# Substitutions in a nanobody against a Dyella HMA domain-containing protein

Target, an HMA domain-containing protein from Dyella: MRLYTRVLIAAKPETYSQAETDELRSTIASAPGIEEIASVSKHFKGGYDVVVQLTEDSVESFLGFLWKAGYRSAI

Starting nanobody binder (both chains numbered sequentially): EVQLQASGGGLVQAGGSLRLSCAASGRIPRYLFYAWFRQAPGKEREFVTAISASSGRTSYTDSVKGRFTISRDNAKNTVYLEMNSLKPEDTAVYYCATTSYYAPPEDVGEGDLDYWGQGTQVTVSS

Here is the predicted structure of the unmutated complex.
Amino acid sequence: MRLYTRVLIAAKPETYSQAETDELRSTIASAPGIEEIASVSKHFKGGYDVVVQLTEDSVESFLGFLWKAGYRSAI
Amino acid sequence: EVQLQASGGGLVQAGGSLRLSCAASGRIPRYLFYAWFRQAPGKEREFVTAISASSGRTSYTDSVKGRFTISRDNAKNTVYLEMNSLKPEDTAVYYCATTSYYAPPEDVGEGDLDYWGQGTQVTVSS
């Protein structure tokens, strides 16, 4: 089953930049199981608020992919 | 915030068994991950075992494989560490730890864990 999944991603230690946002988008786009990136936005308390479309079975593996890429994430 | 309460330590003879518990409370994330670390006097804290509450996947350090078993009770937000065939070198303070973020049990280090219990003493006499 396909689900829109909201993922909170901690910012890396640097300040926000367009380059950091572009890198994040590129990383998410390369993840296996991604069917759509619905939004990538800055969270007002820091980090990123990301909405992606995944199959239900792909959620944990997507979080694992982000982990390997150096991102801390939560749902 | 997640709070952790570890319990079940004690004094036991070599070859004996103990069961430790770690209960989580507060805001429990869906992909909660538990780890046990231990610290013997004069040594650095070392990884013992971990479990993913969501998948049930486990990881063990080599020195405890076959003797220790981690398990979970998701209804109680609790993990257990069954320690069998205990040796004097298992003597340590055992800490449970977790994080609000996703972490795979096979690829977690001490620095990835944000919340730590107070620890419980295990002493194995020869």

All structures and outcomes described here were computed rather than measured, and remain unverified predictions.

## Design 1: P29K

The P29K substitution was predicted to be neutral for binding. Neither proline nor lysine at this CDR1 position made a steady contact with the target. Elsewhere, binder S55 gained a hydrogen bond to target E60, while binder Y31 lost its packing against target E60 and L63. The starting design remained the running best.

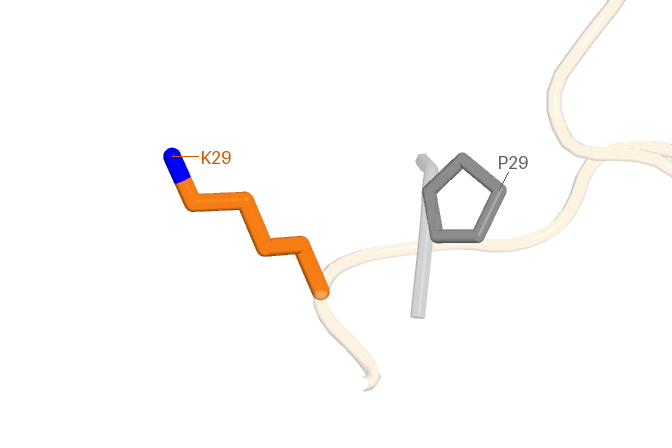
P29K, with the old binder laid onto the new pose, the old side chain gray and the new one orange; target residues, blue in close-ups, are too distant to appear. Dashes in these pictures mark polar contacts in a single prediction; the text follows the consensus of the predictions, so the two can differ.

## Design 2: D107I

The complex bearing D107I was predicted to be looser than with the running best. The CDR3 aspartate had hydrogen-bonded to W67 on a target helix, which an isoleucine side chain cannot do. The variant could not be placed reliably, so that explanation is an inference. D107 was retained.

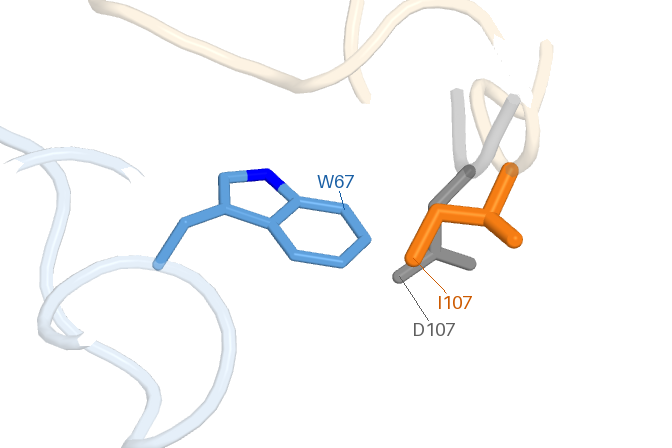
D107I with target W67.

## Design 3: D107Y

With D107Y in the binder, predicted affinity fell, and the pose was again uncertain. Tyrosine can form hydrogen bonds but is much larger than aspartate and uncharged. Together with D107I, this suggested that a small, charged side chain suited the position beside target W67. D107 stayed.

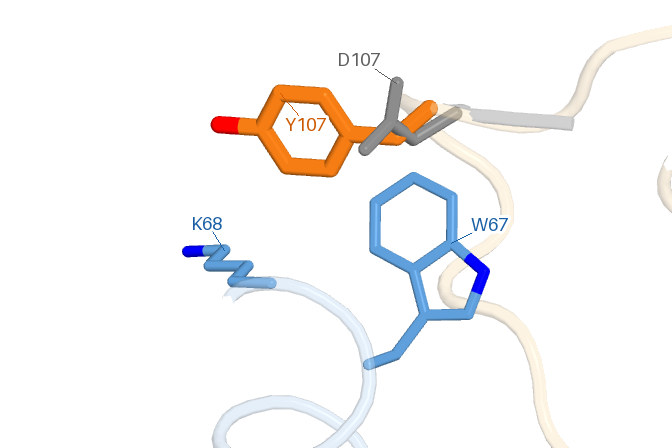
D107Y with target W67 and K68.

## Design 4: S54N

S54N was computed to be neutral. The CDR2 serine had hydrogen-bonded to E60 on the target helix, whereas asparagine only grazed it. Binder S55 formed a bond to E60 instead, possibly compensating, and binder Y31 stopped packing against it. S54N was not carried forward.

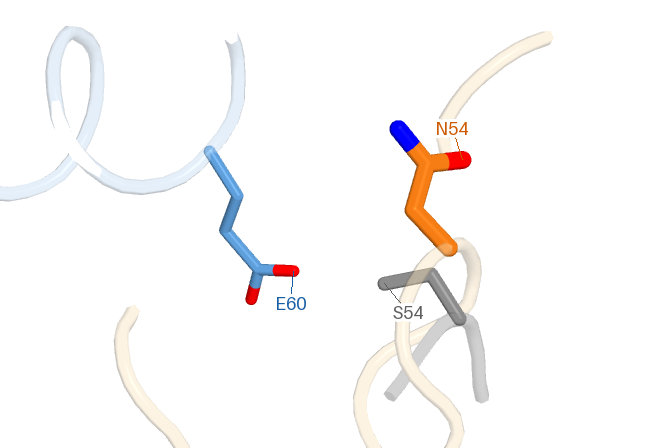
S54N with target E60.

## Design 5: Y102V

The Y102V variant showed a loss of predicted affinity. In CDR3, Y102 had packed against target E60, L63 and G64, while its backbone hydrogen-bonded to that of target loop residue S73. Glycine leaves room on a helix surface for a flat ring, and valine was probably too short to cover that space. No dependable pose emerged, and Y102 was kept.

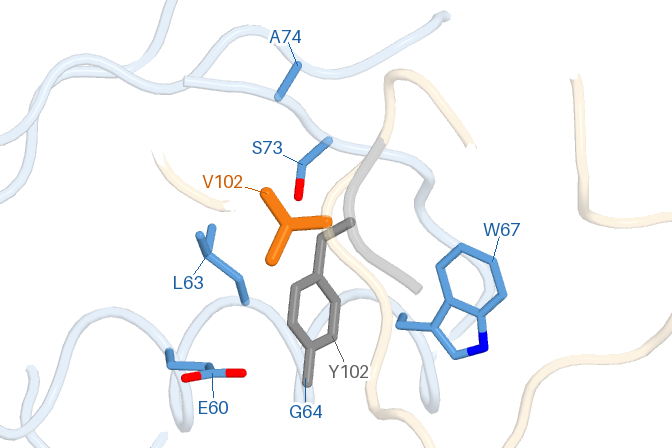
Y102V with target E60, L63, G64, W67, S73 and A74.

## Design 6: Y31L and Y101F

The modelled interaction with Y31L and Y101F kept the strength of the running best. Binder Y31 in CDR1 had packed against target V59, E60, L63 and I75, but leucine made no steady contact. In CDR3, F101 preserved the tyrosine's packing on target loop residues A10, R72 and S73 and added A74. Binder S55 also bonded to target E60. These changes may have offset one another, and neither substitution was adopted here.

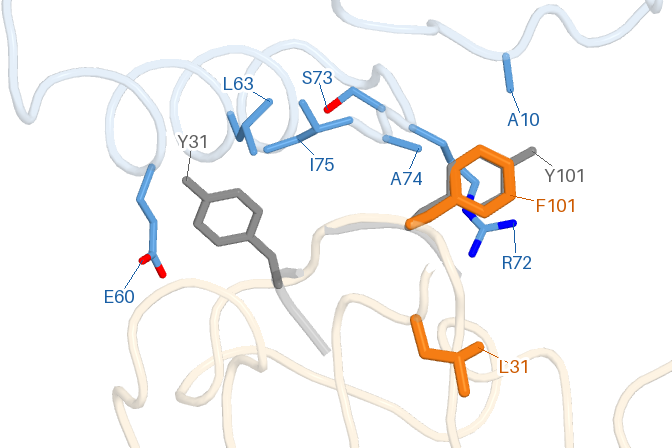
Y31L and Y101F with target A10, E60, L63, R72, S73, A74 and I75.

## Design 7: S54V and D114G

Together, S54V and D114G were predicted to be neutral. V54 gave up the serine's hydrogen bond and only brushed target E60, and glycine removed the CDR3 aspartate's salt bridge to target R72. Binder T99 also lost its hydrogen bond to R72, and binder Y31 and Y101 lost packing on target E60 and A10, respectively. New hydrogen bonds from binder S52, S55 and Y102 to E60 may have balanced these losses. The running best was unchanged.

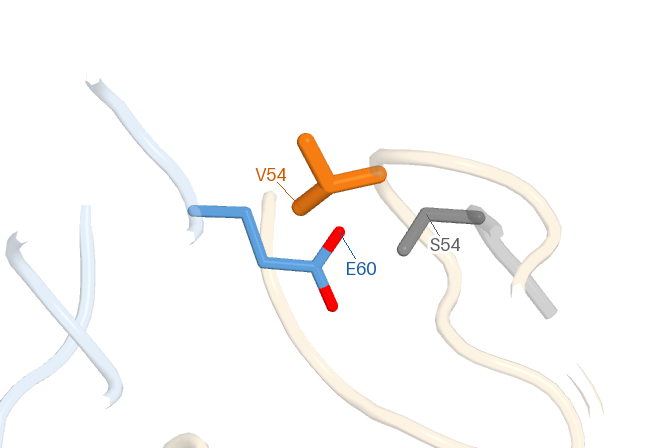
S54V with target E60.

## Design 8: Y31W

The complex bearing Y31W was likely no tighter or looser than with the running best. Tryptophan packed against target V59, E60, L63 and I75, as tyrosine had. Binder S55 and Y102 gained hydrogen bonds to E60, and binder R57 packed against it, so extra contacts there did not by themselves raise predicted affinity. Y31W was set aside.

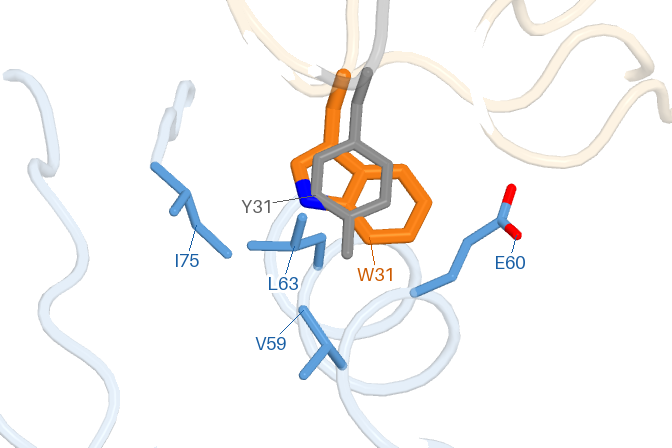
Y31W with target V59, E60, L63 and I75.

## Design 9: S54M

With S54M in the binder, predicted affinity rose. Methionine exchanged the serine's hydrogen bond to target E60 for packing against target V59, E60 and L63, and binder Y31 lost its contacts with those residues. Binder S52, S55 and Y102 hydrogen-bonded to E60, but had also done so in the neutral design containing S54V. The likelier source of the gain was therefore the long, flexible, nonpolar side chain, which reached a hydrophobic patch that asparagine and valine had not. This design became the running best.

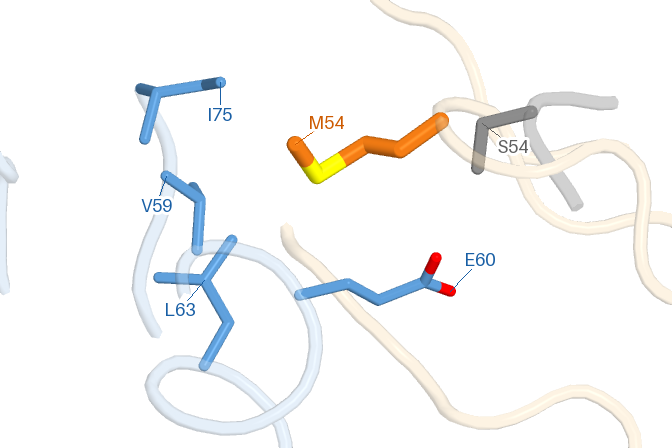
S54M with target V59, E60, L63 and I75.

## Design 10: M54R and Y102L

M54R with Y102L produced a large predicted loss. Arginine introduced a charge where methionine had packed on target V59, E60 and L63. Leucine removed both the ring that had covered target L63 and G64 and the hydroxyl available to E60. The pose was unreliable, and the loss could not be apportioned between the substitutions. Both were discarded.

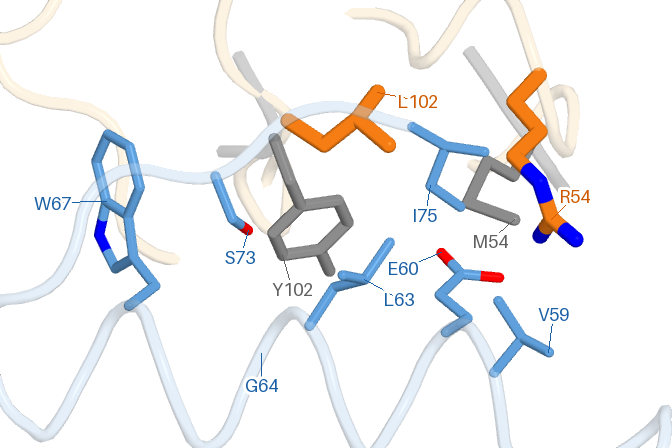
M54R and Y102L with target V59, E60, L63, G64, W67, S73 and I75.

## Design 11: Y101R

The Y101R variant had lower predicted affinity than the running best. Tyrosine had packed on target A10, R72 and S73, whereas arginine made only glancing contact with S73 and A74. Hydrogen bonds to target R72 from binder T99 and the D112 backbone disappeared. Binder Y102 lost its bond to target E60, although it gained packing on W67. Loss of the ring, and perhaps charge repulsion from R72, may have unsettled CDR3. Y101 was retained.

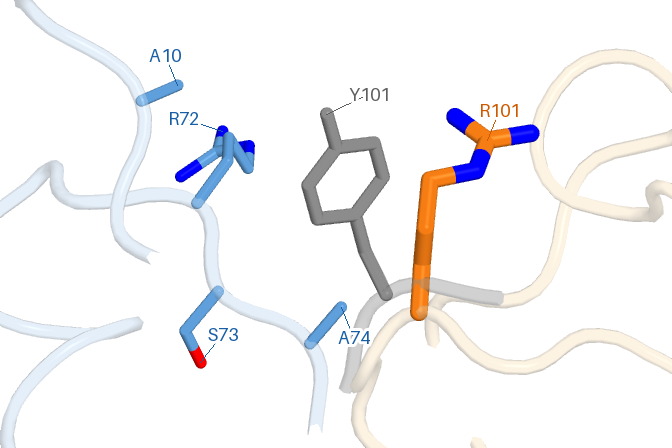
Y101R with target A10, R72, S73 and A74.

## Design 12: S100N and Y102R

The modelled interaction with S100N and Y102R was far weaker than that of the running best. Binder S100 in CDR3 had only skimmed target A74, whereas Y102 had contacted both the target helix and the S73 backbone. No trustworthy pose was obtained. Replacing the tyrosine was the more plausible cause, given Y102V, but S100N was not tested alone. Neither was kept.

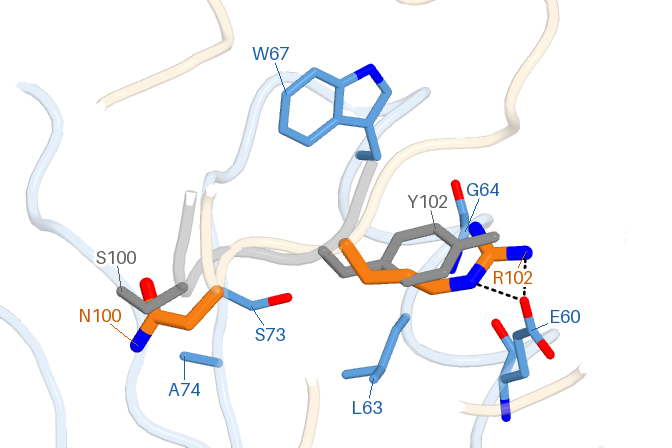
S100N and Y102R with target E60, L63, G64, W67, S73 and A74.

## Design 13: S55T

S55T was predicted to be neutral for binding. Threonine preserved the CDR2 hydroxyl and its hydrogen bond to target E60, and also packed against that residue, while binder S52 lost its own bond to E60. Either small hydroxyl side chain appeared adequate, and S55 stayed.

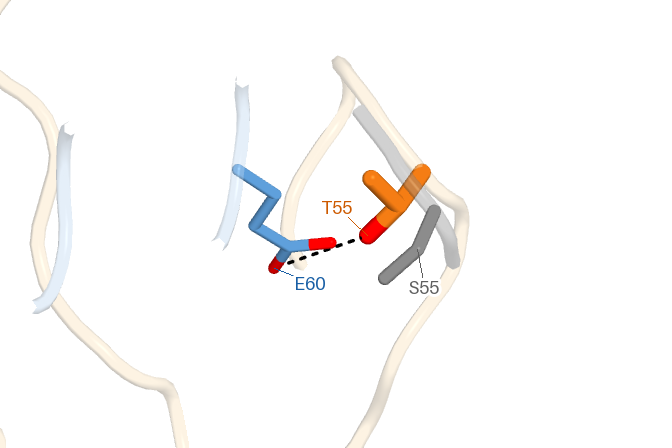
S55T with target E60.

## Design 14: Y31L and S100M

The complex bearing Y31L and S100M was predicted to be tighter than with the running best. Binder Y31 had by now retained only a marginal contact with target I75, and leucine made no steady one. M100 lightly touched target S73 and A74, little more than serine's brush with A74. Other binder residues changed more: R30 and L32 gained packing on target I75, and Y101 on A74. The pair may have let the neighbouring residues settle against this target loop, although neither substitution could be credited alone. Both entered the running best.

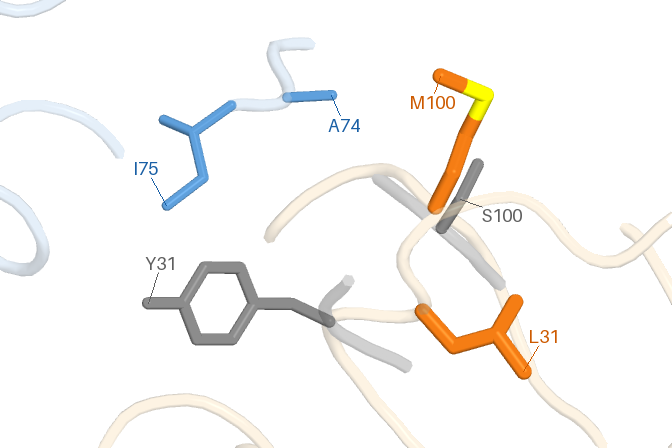
Y31L and S100M with target A74 and I75.

## Design 15: Y101F

With Y101F in the binder, predicted affinity held. Phenylalanine packed on target A10, R72, S73 and A74 just as tyrosine had, suggesting that the ring mattered and the hydroxyl was dispensable. The running best kept Y101.

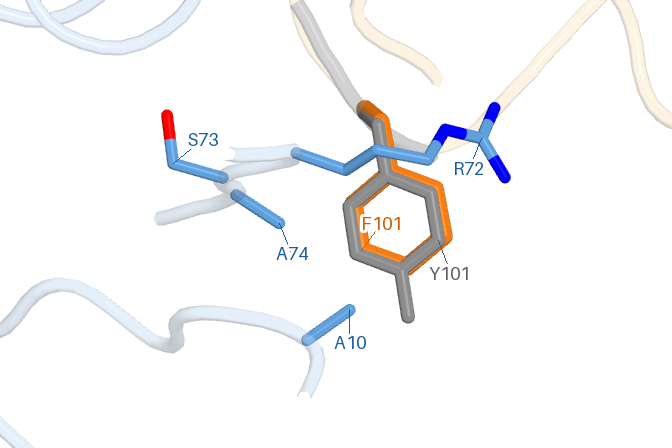
Y101F with target A10, R72, S73 and A74.

## Design 16: F33T

F33T gave a predicted gain. Neither phenylalanine nor threonine at this CDR1 position contacted the target steadily, so the contacts did not explain the result. An indirect effect on loop conformation was possible. F33T was carried forward.

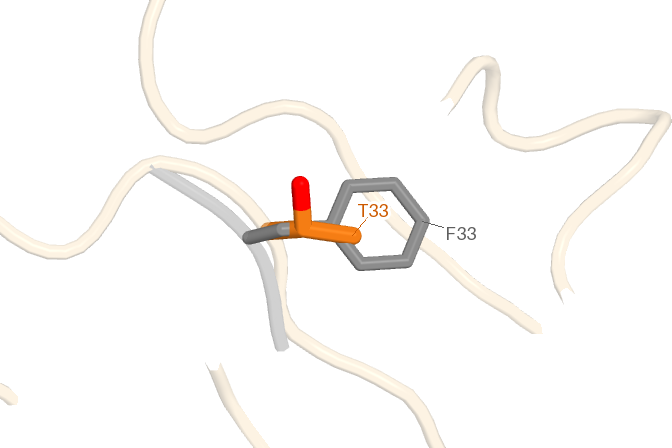
F33T, with no target residue close enough to be drawn.

## Final design and predicted preferences of the target

The best design overall combined Y31L, F33T, S54M and S100M. It had a confidently modelled interface and was predicted to bind far better than the starting nanobody.

Final sequence: EVQLQASGGGLVQAGGSLRLSCAASGRIPRLLTYAWFRQAPGKEREFVTAISAMSGRTSYTDSVKGRFTISRDNAKNTVYLEMNSLKPEDTAVYYCATTMYYAPPEDVGEGDLDYWGQGTQVTVSS

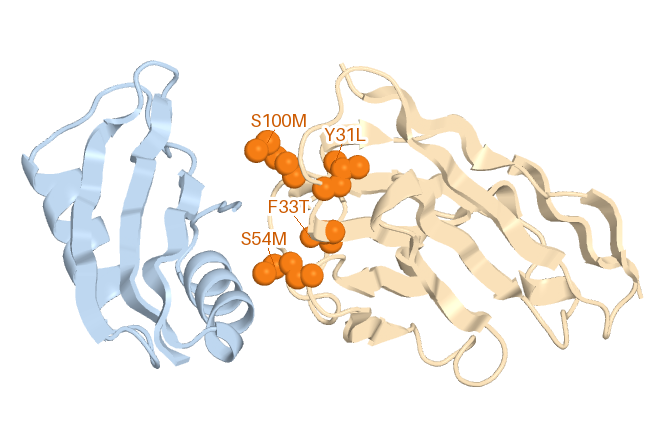
The final complex, with the target pale blue, the binder pale orange and side chains that differ from the start as orange spheres.

On the target helix, the predictions favored a long, nonpolar side chain at binder position 54, where methionine finally covered target V59, E60 and L63 and reached I75 in the nearby loop. Polar binder residues surrounded E60: S52, S55 and Y102 formed hydrogen bonds, and R57 a salt bridge. Tyrosine was preferred at binder position 102, lying over target L63 and G64 and pairing its backbone with S73. Target W67 was met by binder A103, P104, D107 and D112. In the final model D107 packed against it and D112 supplied the hydrogen bond, so the preference for aspartate at 107 may not have rested on that bond alone.

Along the target's R72 to I75 loop, the predictions favored tyrosine or phenylalanine at binder position 101, with packing from binder R30 and L32. Target R72 was engaged by binder T99, the D112 backbone and a salt bridge from D114, although that bridge was lost without net cost in one paired design. Binder position 31 needed no aromatic ring, and threonine was preferred to phenylalanine at 33 for reasons that remained unclear.

The predictions argued against arginine at binder position 101, isoleucine or tyrosine at 107, and giving up the ring at 102, where every design with a replacement fared worse.